Editing a minibinder against a DUF86 domain-containing protein

The target is a DUF86 domain-containing protein from Methanomicrobiales, possibly a single domain of it: MRDDMGRLPDIIEAIGRIFRVSCKGRDYFYDDEMAQVWVVHHLRILGEAVRGLSPEFRNANPGIPWSDIIGMRNIPVHHYFGIDRGMLSGKLLNMTCRY

The starting binder is: DEEEEEMKKIRRTIKKFLKELKKMVESGKFEMDEDMKEKFKEYVEKYEKLLKSGTSSRESPEKVLGVLLKLLMILLKFFFFPPPQ

The two are predicted to dock like this:
């Protein structure tokens, strides 16, 4: 519980940093390499922080796609500056189908 | 104490992001399909209610995080699926 609480600010901060780019629009994201790097970087931070959450915490929230979120950290390794839009889109599509 | 202070930081951060998310939806800068717009609005409203009703009753941080992650997943789908022309 306490270890999980210590990770929440980092997770929320990473989400917020992704949202700040999102609020500027899709065209901005696709046209600005720094925005792409920013989003990919914080998706990695988010995935690592979520992976550090306890199984108890994750089991209390079974509706969240934990494995998909954790898996996002792997995308930057293969496509750091050239995001594979097809692969990432497929992951998001699977997440939305589960909702 | 430490957990209470962390929850205050979390709630302040969440309020800021909900305000930015509402601005984004109202701005019209994103083309979302109608189903995603409805889900997005629904989750934002649910989360705002949780913040108002749960601030004094200590709503579970896991539930708060779950709503934020669902909102993030919706946003990421929007970014990575090109809109129709």
């Amino acid at each position: 519980m306490r270890d999980d609480m210590g990770r929440l600010p980092d997770i929320i901060e990473a989400i917020g940093r992704i949202f700040r780019v999102s609020c500027k629009g899709r065209d901005y994201f696709y046209d600005d390499e720094m925005a792409q790097v920013w989003v990919v970087h914080h998706l990695r931070i988010l995935g690592e922080a979520v992976r550090g959450l306890s199984p108890e915490f994750r089991n209390a929230n079974p509706g969240i796609p934990w494995s998909d979120i954790i898996g996002m950290r792997n995308i930057p390794v293969h496509h750091y500056f050239g995001i594979d839009r097809g692969m990432l889109s497929g992951k998001l599509l699977n997440m939305t189908c589960r909702y | 104490d430490e957990e209470e202070e962390e929850m205050k930081k979390i709630r302040r951060t969440i309020k800021k992001f909900l305000k930015e998310l509402k601005k984004m939806v109202e701005s019209g800068k994103f083309e979302m399909d109608e189903d995603m717009k409805e889900k997005f609005k629904e989750y934002v409203e649910k989360y705002e209610k949780l913040l108002k009703s749960g601030t004094s009753s200590r709503e579970s941080p896991e539930k708060v995080l779950g709503v934020l992650l669902k909102l993030l997943m919706i946003l990421l789908k929007f970014f990575f699926f090109p809109p129709p022309q």

Every structure and outcome here is a computer prediction, not a laboratory measurement.

Q: What do Glu6→Gln + Met24→Ile + Lys29→Asp + Leu72→Phe do to the starting binder?

A: Predicted binding is improved, and this becomes the running best. The start has no reliable placement on the target, but now Phe72, in the binder's third helix, nestles among target Ile15, Ile18, Leu43 and Leu46. In the first helix, Gln6 meets target Pro9 and Ile24 meets target Ser22, while loop residue Asp29 finds no steady partner. An aromatic ring suits that hydrophobic patch, though no edit can be credited alone.

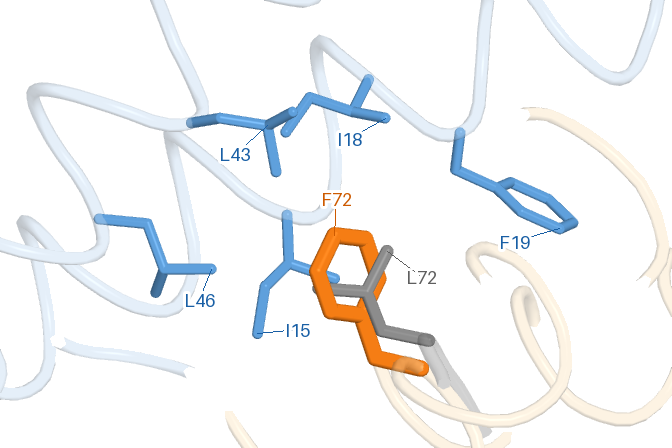
Leu72→Phe near target Ile15, Ile18, Leu43 and Leu46, with the old side chain gray, the new one orange and target residues blue. Only one of the repeated predictions is pictured each time, with dashes for its possible hydrogen bonds; the discussion ignores those that don't recur across predictions.

Q: How does Glu20→Pro + Gly66→Val fare, in the first and third helices?

A: It improves predicted binding, and both edits carry forward. Gly66 only grazes target Ile64, whereas Val66 rests against it and Asn61, plausibly filling empty space. Pro20 keeps the glutamate's contact with target Cys23 but loses Phe19. Proline usually strains a helix, and its own contribution is unknown.

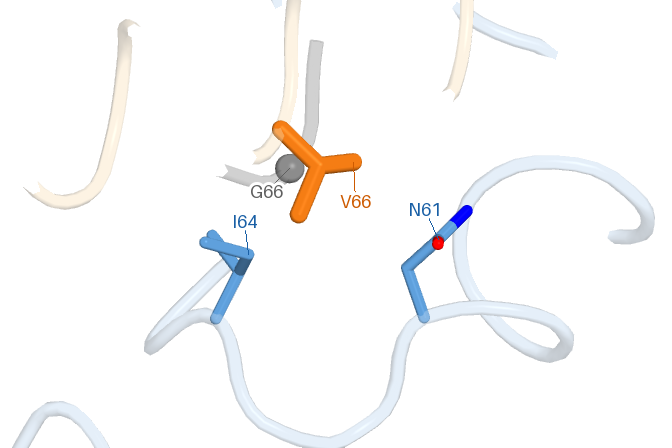
Gly66→Val beside target Asn61 and Ile64.

Q: What about Pro61→Leu + Phe79→Ala, at opposite ends of the third helix?

A: Predicted binding is essentially unchanged, so the running best stays. Leu61 touches target Met5 and Leu8, as proline does. Phe79 lies against target Ser22, Gly25 and Arg26, with a backbone hydrogen bond to Arg26; alanine merely brushes Ser22. The binder shifts, perhaps compensating for the missing ring.

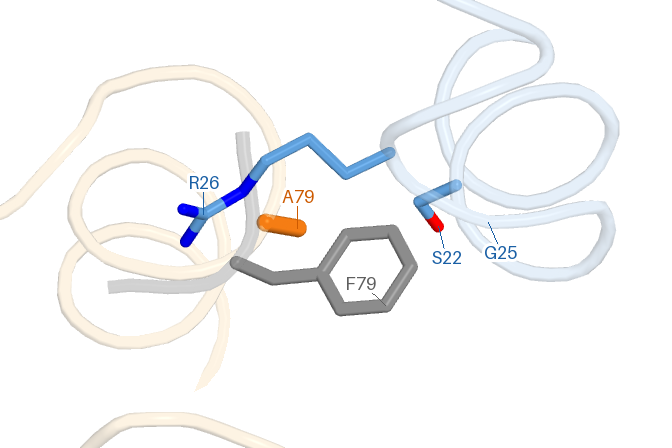
Phe79→Ala near target Ser22, Gly25 and Arg26.

Q: And Glu62→Met + Phe79→Glu, in the same helix?

A: Again, predicted binding is about the same, and neither edit is kept. Met62 retains target Phe57 and adds Asp4, Met5 and Leu8. As the binder moves, Glu79 leaves the ring's site for target Lys91. Gains and losses may cancel, but Phe79 looks replaceable.

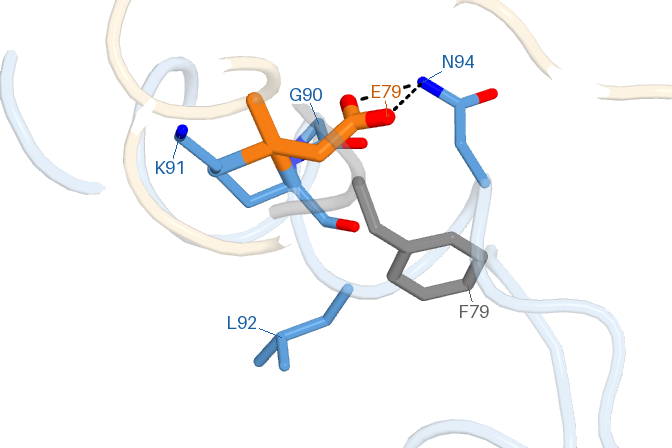
Phe79→Glu near target Lys91, with the old binder overlaid on the new pose.

Q: What happens with Ile24→Glu + Leu76→Asn, in the first and third helices?

A: Predicted binding is reduced, and the model no longer places the binder reliably. In the running best, Ile24 has no steady partner, while Leu76 sits against target Leu43, Met72 and Leu92. A polar amide among those greasy side chains is the likelier problem.

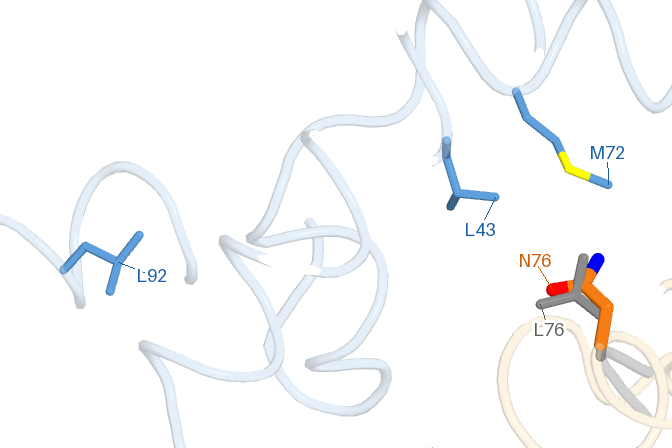
Leu76→Asn near target Leu43, Met72 and Leu92.

Q: What comes of Glu31→Val in a loop, with Leu76→Ala + Lys77→Tyr + Phe78→Tyr in the third helix?

A: The set reduces predicted binding. The binder shifts, and Val31 touches target Lys91 in place of the glutamate's salt bridge to Arg26. Ala76 loses the leucine's hydrophobic contacts. Lys77 touches target Leu92 and Leu93 and hydrogen-bonds to the Met95 backbone; tyrosine bonds to Asp68 instead. Tyr78 loses a faint touch on target Arg26. Several losses could contribute.

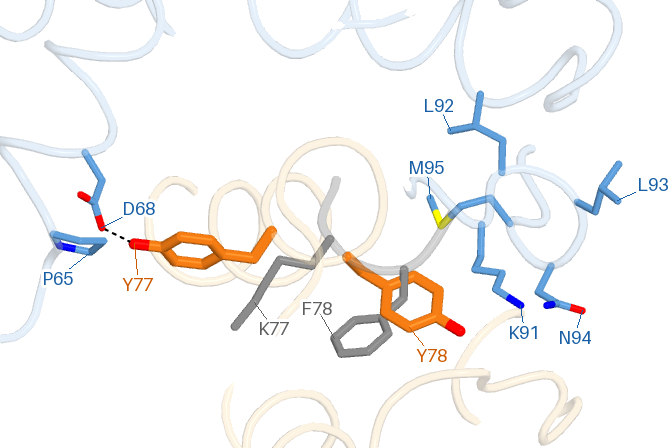
Lys77→Tyr + Phe78→Tyr near target Asp68, Leu92, Leu93 and Met95.

Q: How about Phe79→Leu + Pro82→Glu, where the third helix gives way to the tail?

A: Here predicted binding is reduced. Leu79 keeps target Ser22, adds Phe29 and moves its backbone hydrogen bond to Tyr30. Pro82 rests on target Arg26 and Tyr30, but glutamate hardly reaches Arg26. In the shifted pose, binder Phe80 also leaves target Ile18, Val21 and Ser22. Since other replacements at 79 are tolerated, losing the rigid proline may matter more.

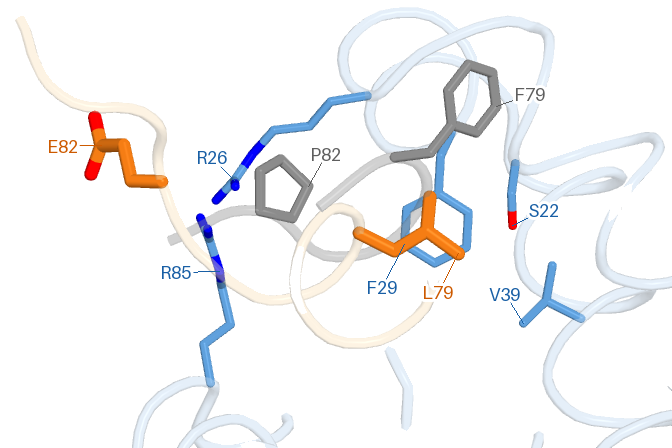
Phe79→Leu + Pro82→Glu near target Ser22, Arg26 and Phe29, with the old binder overlaid on the new pose.

Q: What follows from Gln6→Asn + Leu69→Tyr + Lys70→Gln + Pro83→Leu?

A: Predicted binding is greatly reduced, with no dependable pose. In the running best's third helix, Leu69 fits against target Ile15 and Trp66, and Lys70 against Ile64 and Cys97. Toward the binder's ends, Gln6 touches target Pro9 and Pro83 touches Leu93. Tyrosine may be too bulky at 69, but this trial cannot isolate it.

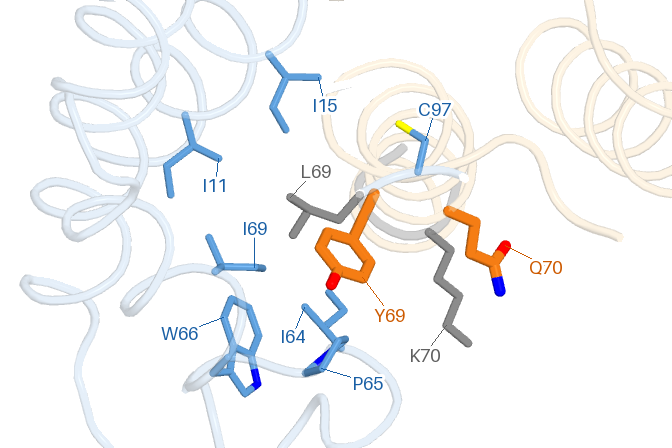
Leu69→Tyr + Lys70→Gln near target Ile15, Ile64, Trp66 and Cys97.

Q: What of Pro20→Ile + Lys46→Gln + Phe72→Asp + Leu76→Ala, spanning all three helices?

A: They sharply reduce predicted binding, leaving the pose uncertain. Pro20 touches only target Cys23, and Lys46 just skims Tyr99. Phe72 and Leu76, by contrast, cover the hydrophobic surface around target Leu43. Putting a charge there while shrinking its neighbor probably does most of the damage.

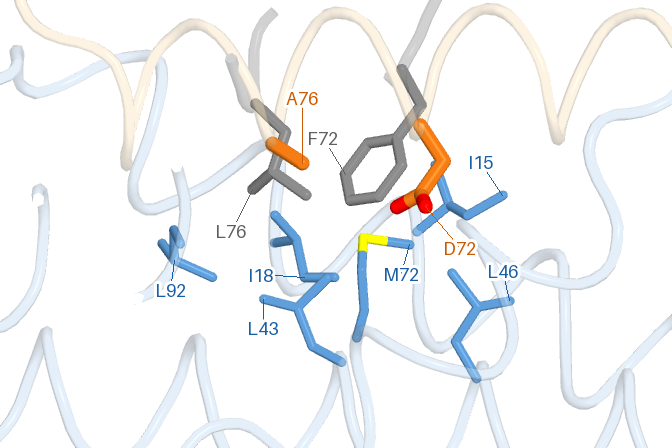
Phe72→Asp + Leu76→Ala near target Ile15, Leu43, Leu46 and Leu92.

Q: What does Leu76→Met do by itself?

A: Predicted binding is reduced. Methionine keeps target Met72 but loses Leu43 and Leu92, and the binder shifts. Both side chains are hydrophobic, so this site appears to care about shape too, favoring leucine's forked tip over a flexible, unbranched chain.

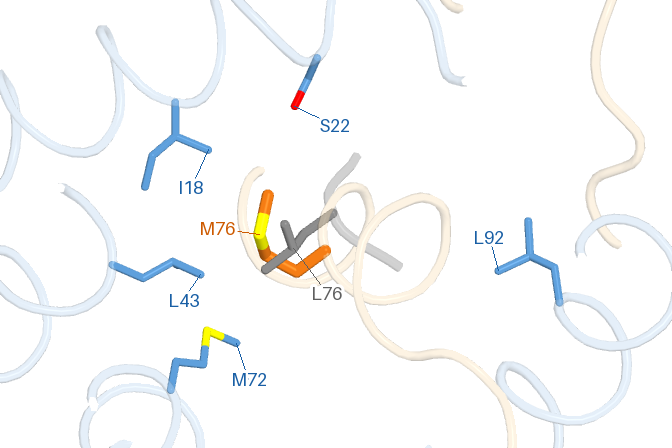
Leu76→Met near target Leu43, Met72 and Leu92.

Q: What about Phe72→Leu + Leu76→Ile + Lys77→Phe in the third helix, with Phe81→Ile in the tail?

A: The result is much reduced predicted binding, and no trustworthy pose. The edits shrink the ring at 72, move the branch at 76 and remove Lys77's hydrogen-bonding amine. They also take away Phe81's ring, which contacts target Phe29, Tyr80, Leu88, Ser89 and Leu92. Greasiness alone seems no substitute for fit.

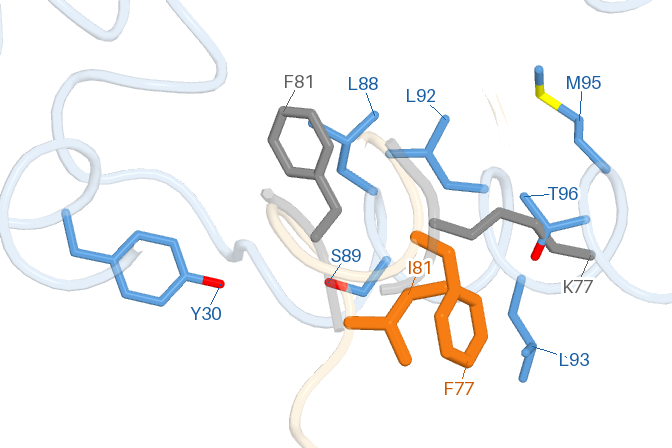
Phe81→Ile + Lys77→Phe near target Leu88, Ser89, Leu92 and Met95.

Q: How do Val66→Lys + Pro83→Lys fare, in the third helix and tail?

A: Predicted binding is reduced, and the placement becomes doubtful. Val66 lies against target Asn61 and Ile64, and Pro83 against Leu93. Long, charged lysines probably suit these partly nonpolar spots less well, though either edit could be responsible.

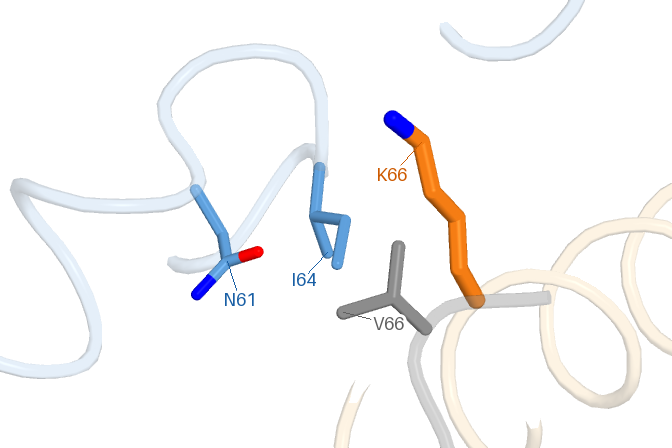
Val66→Lys beside target Asn61 and Ile64.

Q: What happens with Phe17→Gln, in the first helix?

A: Predicted binding is greatly improved, making this the running best. The ring lies on target Ile15, Gly16 and Phe19; glutamine instead touches Ile12 and hydrogen-bonds to Arg20. Along the same helix, Gln6 gains a hydrogen bond to target Asp3. A slimmer, polar side chain may let this helix settle better along the edge of the hydrophobic patch.

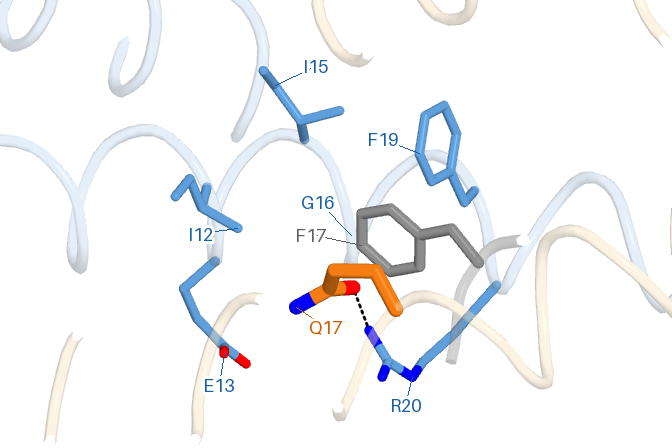
Phe17→Gln near target Ile12, Gly16, Phe19 and Arg20.

Q: And Ile14→Phe + Phe30→Val, in the first helix and the following loop?

A: They leave predicted binding about unchanged and are not kept. Phe14 touches target Ile12 just as isoleucine does, so the extra bulk finds no new partner. Neither residue at 30 holds a steady target contact.

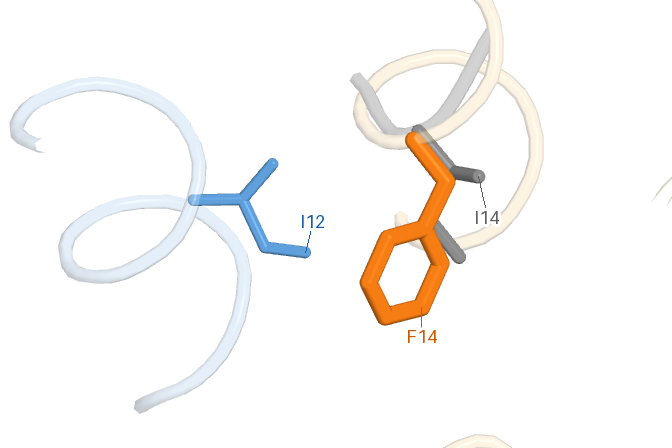
Ile14→Phe beside target Ile12.

Q: What comes of Ile10→Leu + Pro61→Asn + Lys77→Arg + Phe81→Glu, spread along the binder?

A: Predicted binding is strongly reduced. Leu10 trades target Met5 for Leu8, and Asn61 loses Met5. Arg77 touches target Thr96, giving up Leu92 and the bond to Met95. Glu81 abandons the ring's site among target Phe29, Arg85, Leu88, Ser89 and Leu92, touching Leu93 and making a backbone hydrogen bond to Arg26. Vacating that largely hydrophobic site is a plausible major cost.

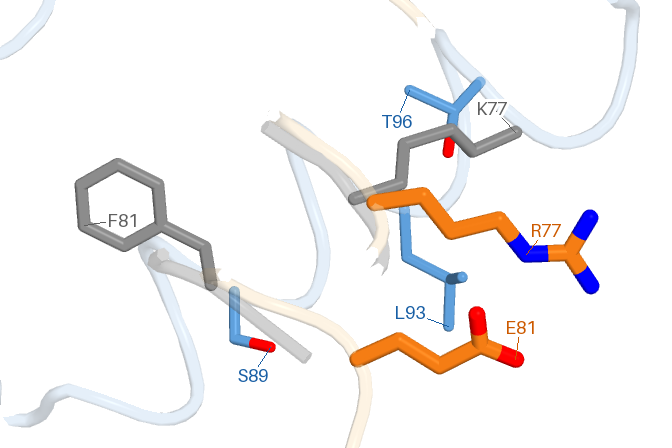
Phe81→Glu + Lys77→Arg near target Ser89, Leu93 and Thr96, with the old binder overlaid on the new pose.

Q: What do Leu21→Trp + Ile24→Leu + Tyr43→Val + Phe81→Tyr do, in the first two helices and tail?

A: These reduce predicted binding by a wide margin. The binder shifts: Trp21 meets target Gly16 rather than Phe19, Leu24 keeps Cys23 but loses Phe19 and Ser22, and Val43 loses Tyr99. Tyr81 leaves the phenylalanine's site for target Leu93. Its hydroxyl may fit poorly, or the other edits may displace it.

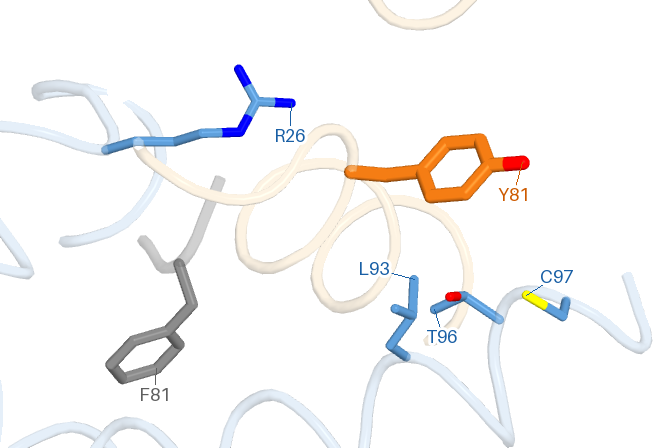
Phe81→Tyr near target Leu93, with the old binder overlaid on the new pose.

Q: What about Lys70→Glu, in the third helix?

A: The charge reversal reduces predicted binding. Lys70 now runs along target Ile64 and Tyr99 and hydrogen-bonds to the Arg98 backbone, whereas glutamate only grazes Ile64. It is shorter and cannot donate a hydrogen bond to a backbone carbonyl, which likely explains the loss.

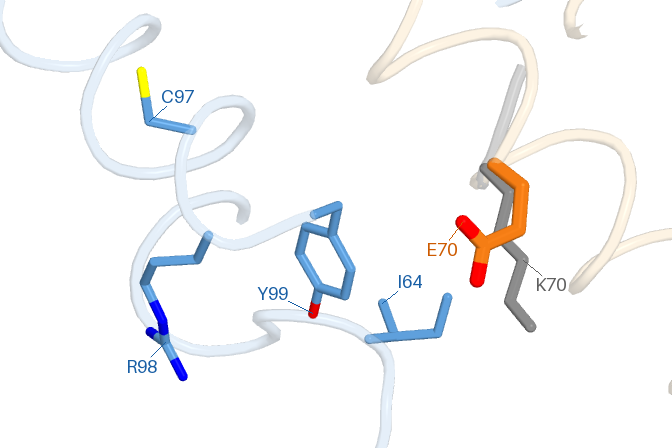
Lys70→Glu near target Ile64, Arg98 and Tyr99.

Q: How does Lys9→Arg in the first helix fare with Leu65→Arg + Leu75→Ala + Lys77→Ile in the third?

A: Predicted binding is heavily reduced, and no clear pose emerges. In the running best, Lys9 touches target Pro9, Leu65 touches Phe57, Leu75 touches Phe19, and Lys77 touches Leu92 and bonds to Met95. Charging one leucine site, trimming another and losing that bond could all contribute.

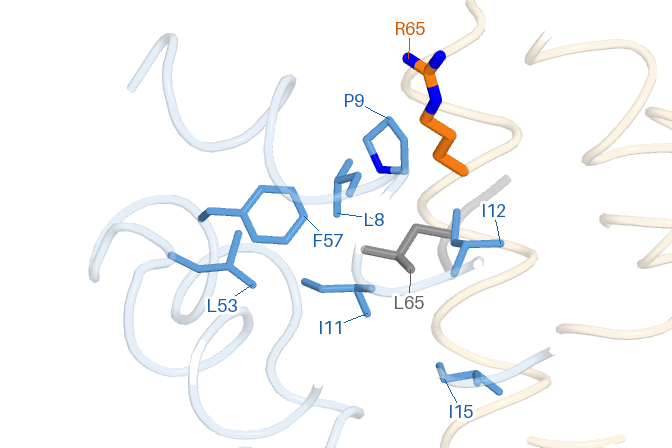
Leu65→Arg near target Leu8, Leu53 and Phe57.

The overall best carries Glu6→Gln + Phe17→Gln + Glu20→Pro + Met24→Ile + Lys29→Asp + Gly66→Val + Leu72→Phe. Its predicted binding is greatly improved over the start, and its modelled interface is confident. Its sequence is: DEEEEQMKKIRRTIKKQLKPLKKIVESGDFEMDEDMKEKFKEYVEKYEKLLKSGTSSRESPEKVLVVLLKLFMILLKFFFFPPPQ

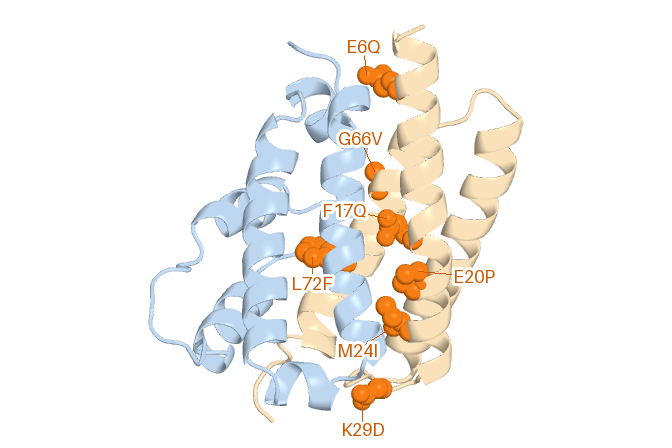
The whole final complex, with the target pale blue, the binder pale orange and side chains that differ from the start as orange spheres.

For this target, the predictions favor a closely fitted hydrophobic face on the binder's third helix and tail. Phe72 covers target Ile15, Phe19, Leu43 and Leu46, Leu76 meets Leu43 and Leu92, and Phe81 fills the site near Phe29 and Leu88. Binder Leu65, Val66, Leu69 and Phe80 extend that face. Of these, only Leu76 is tested alone.

At the edges, the predictions favor hydrogen bonding: glutamine at binder position 17 for target Arg20, and lysines at 70 and 77 for the backbone of target Arg98 and Met95. Binder positions 14, 30, 62 and 79 look more forgiving. They argue against phenylalanine at 17, glutamate at 70, charged or polar residues in the hydrophobic face, and even a mild change of shape at 76.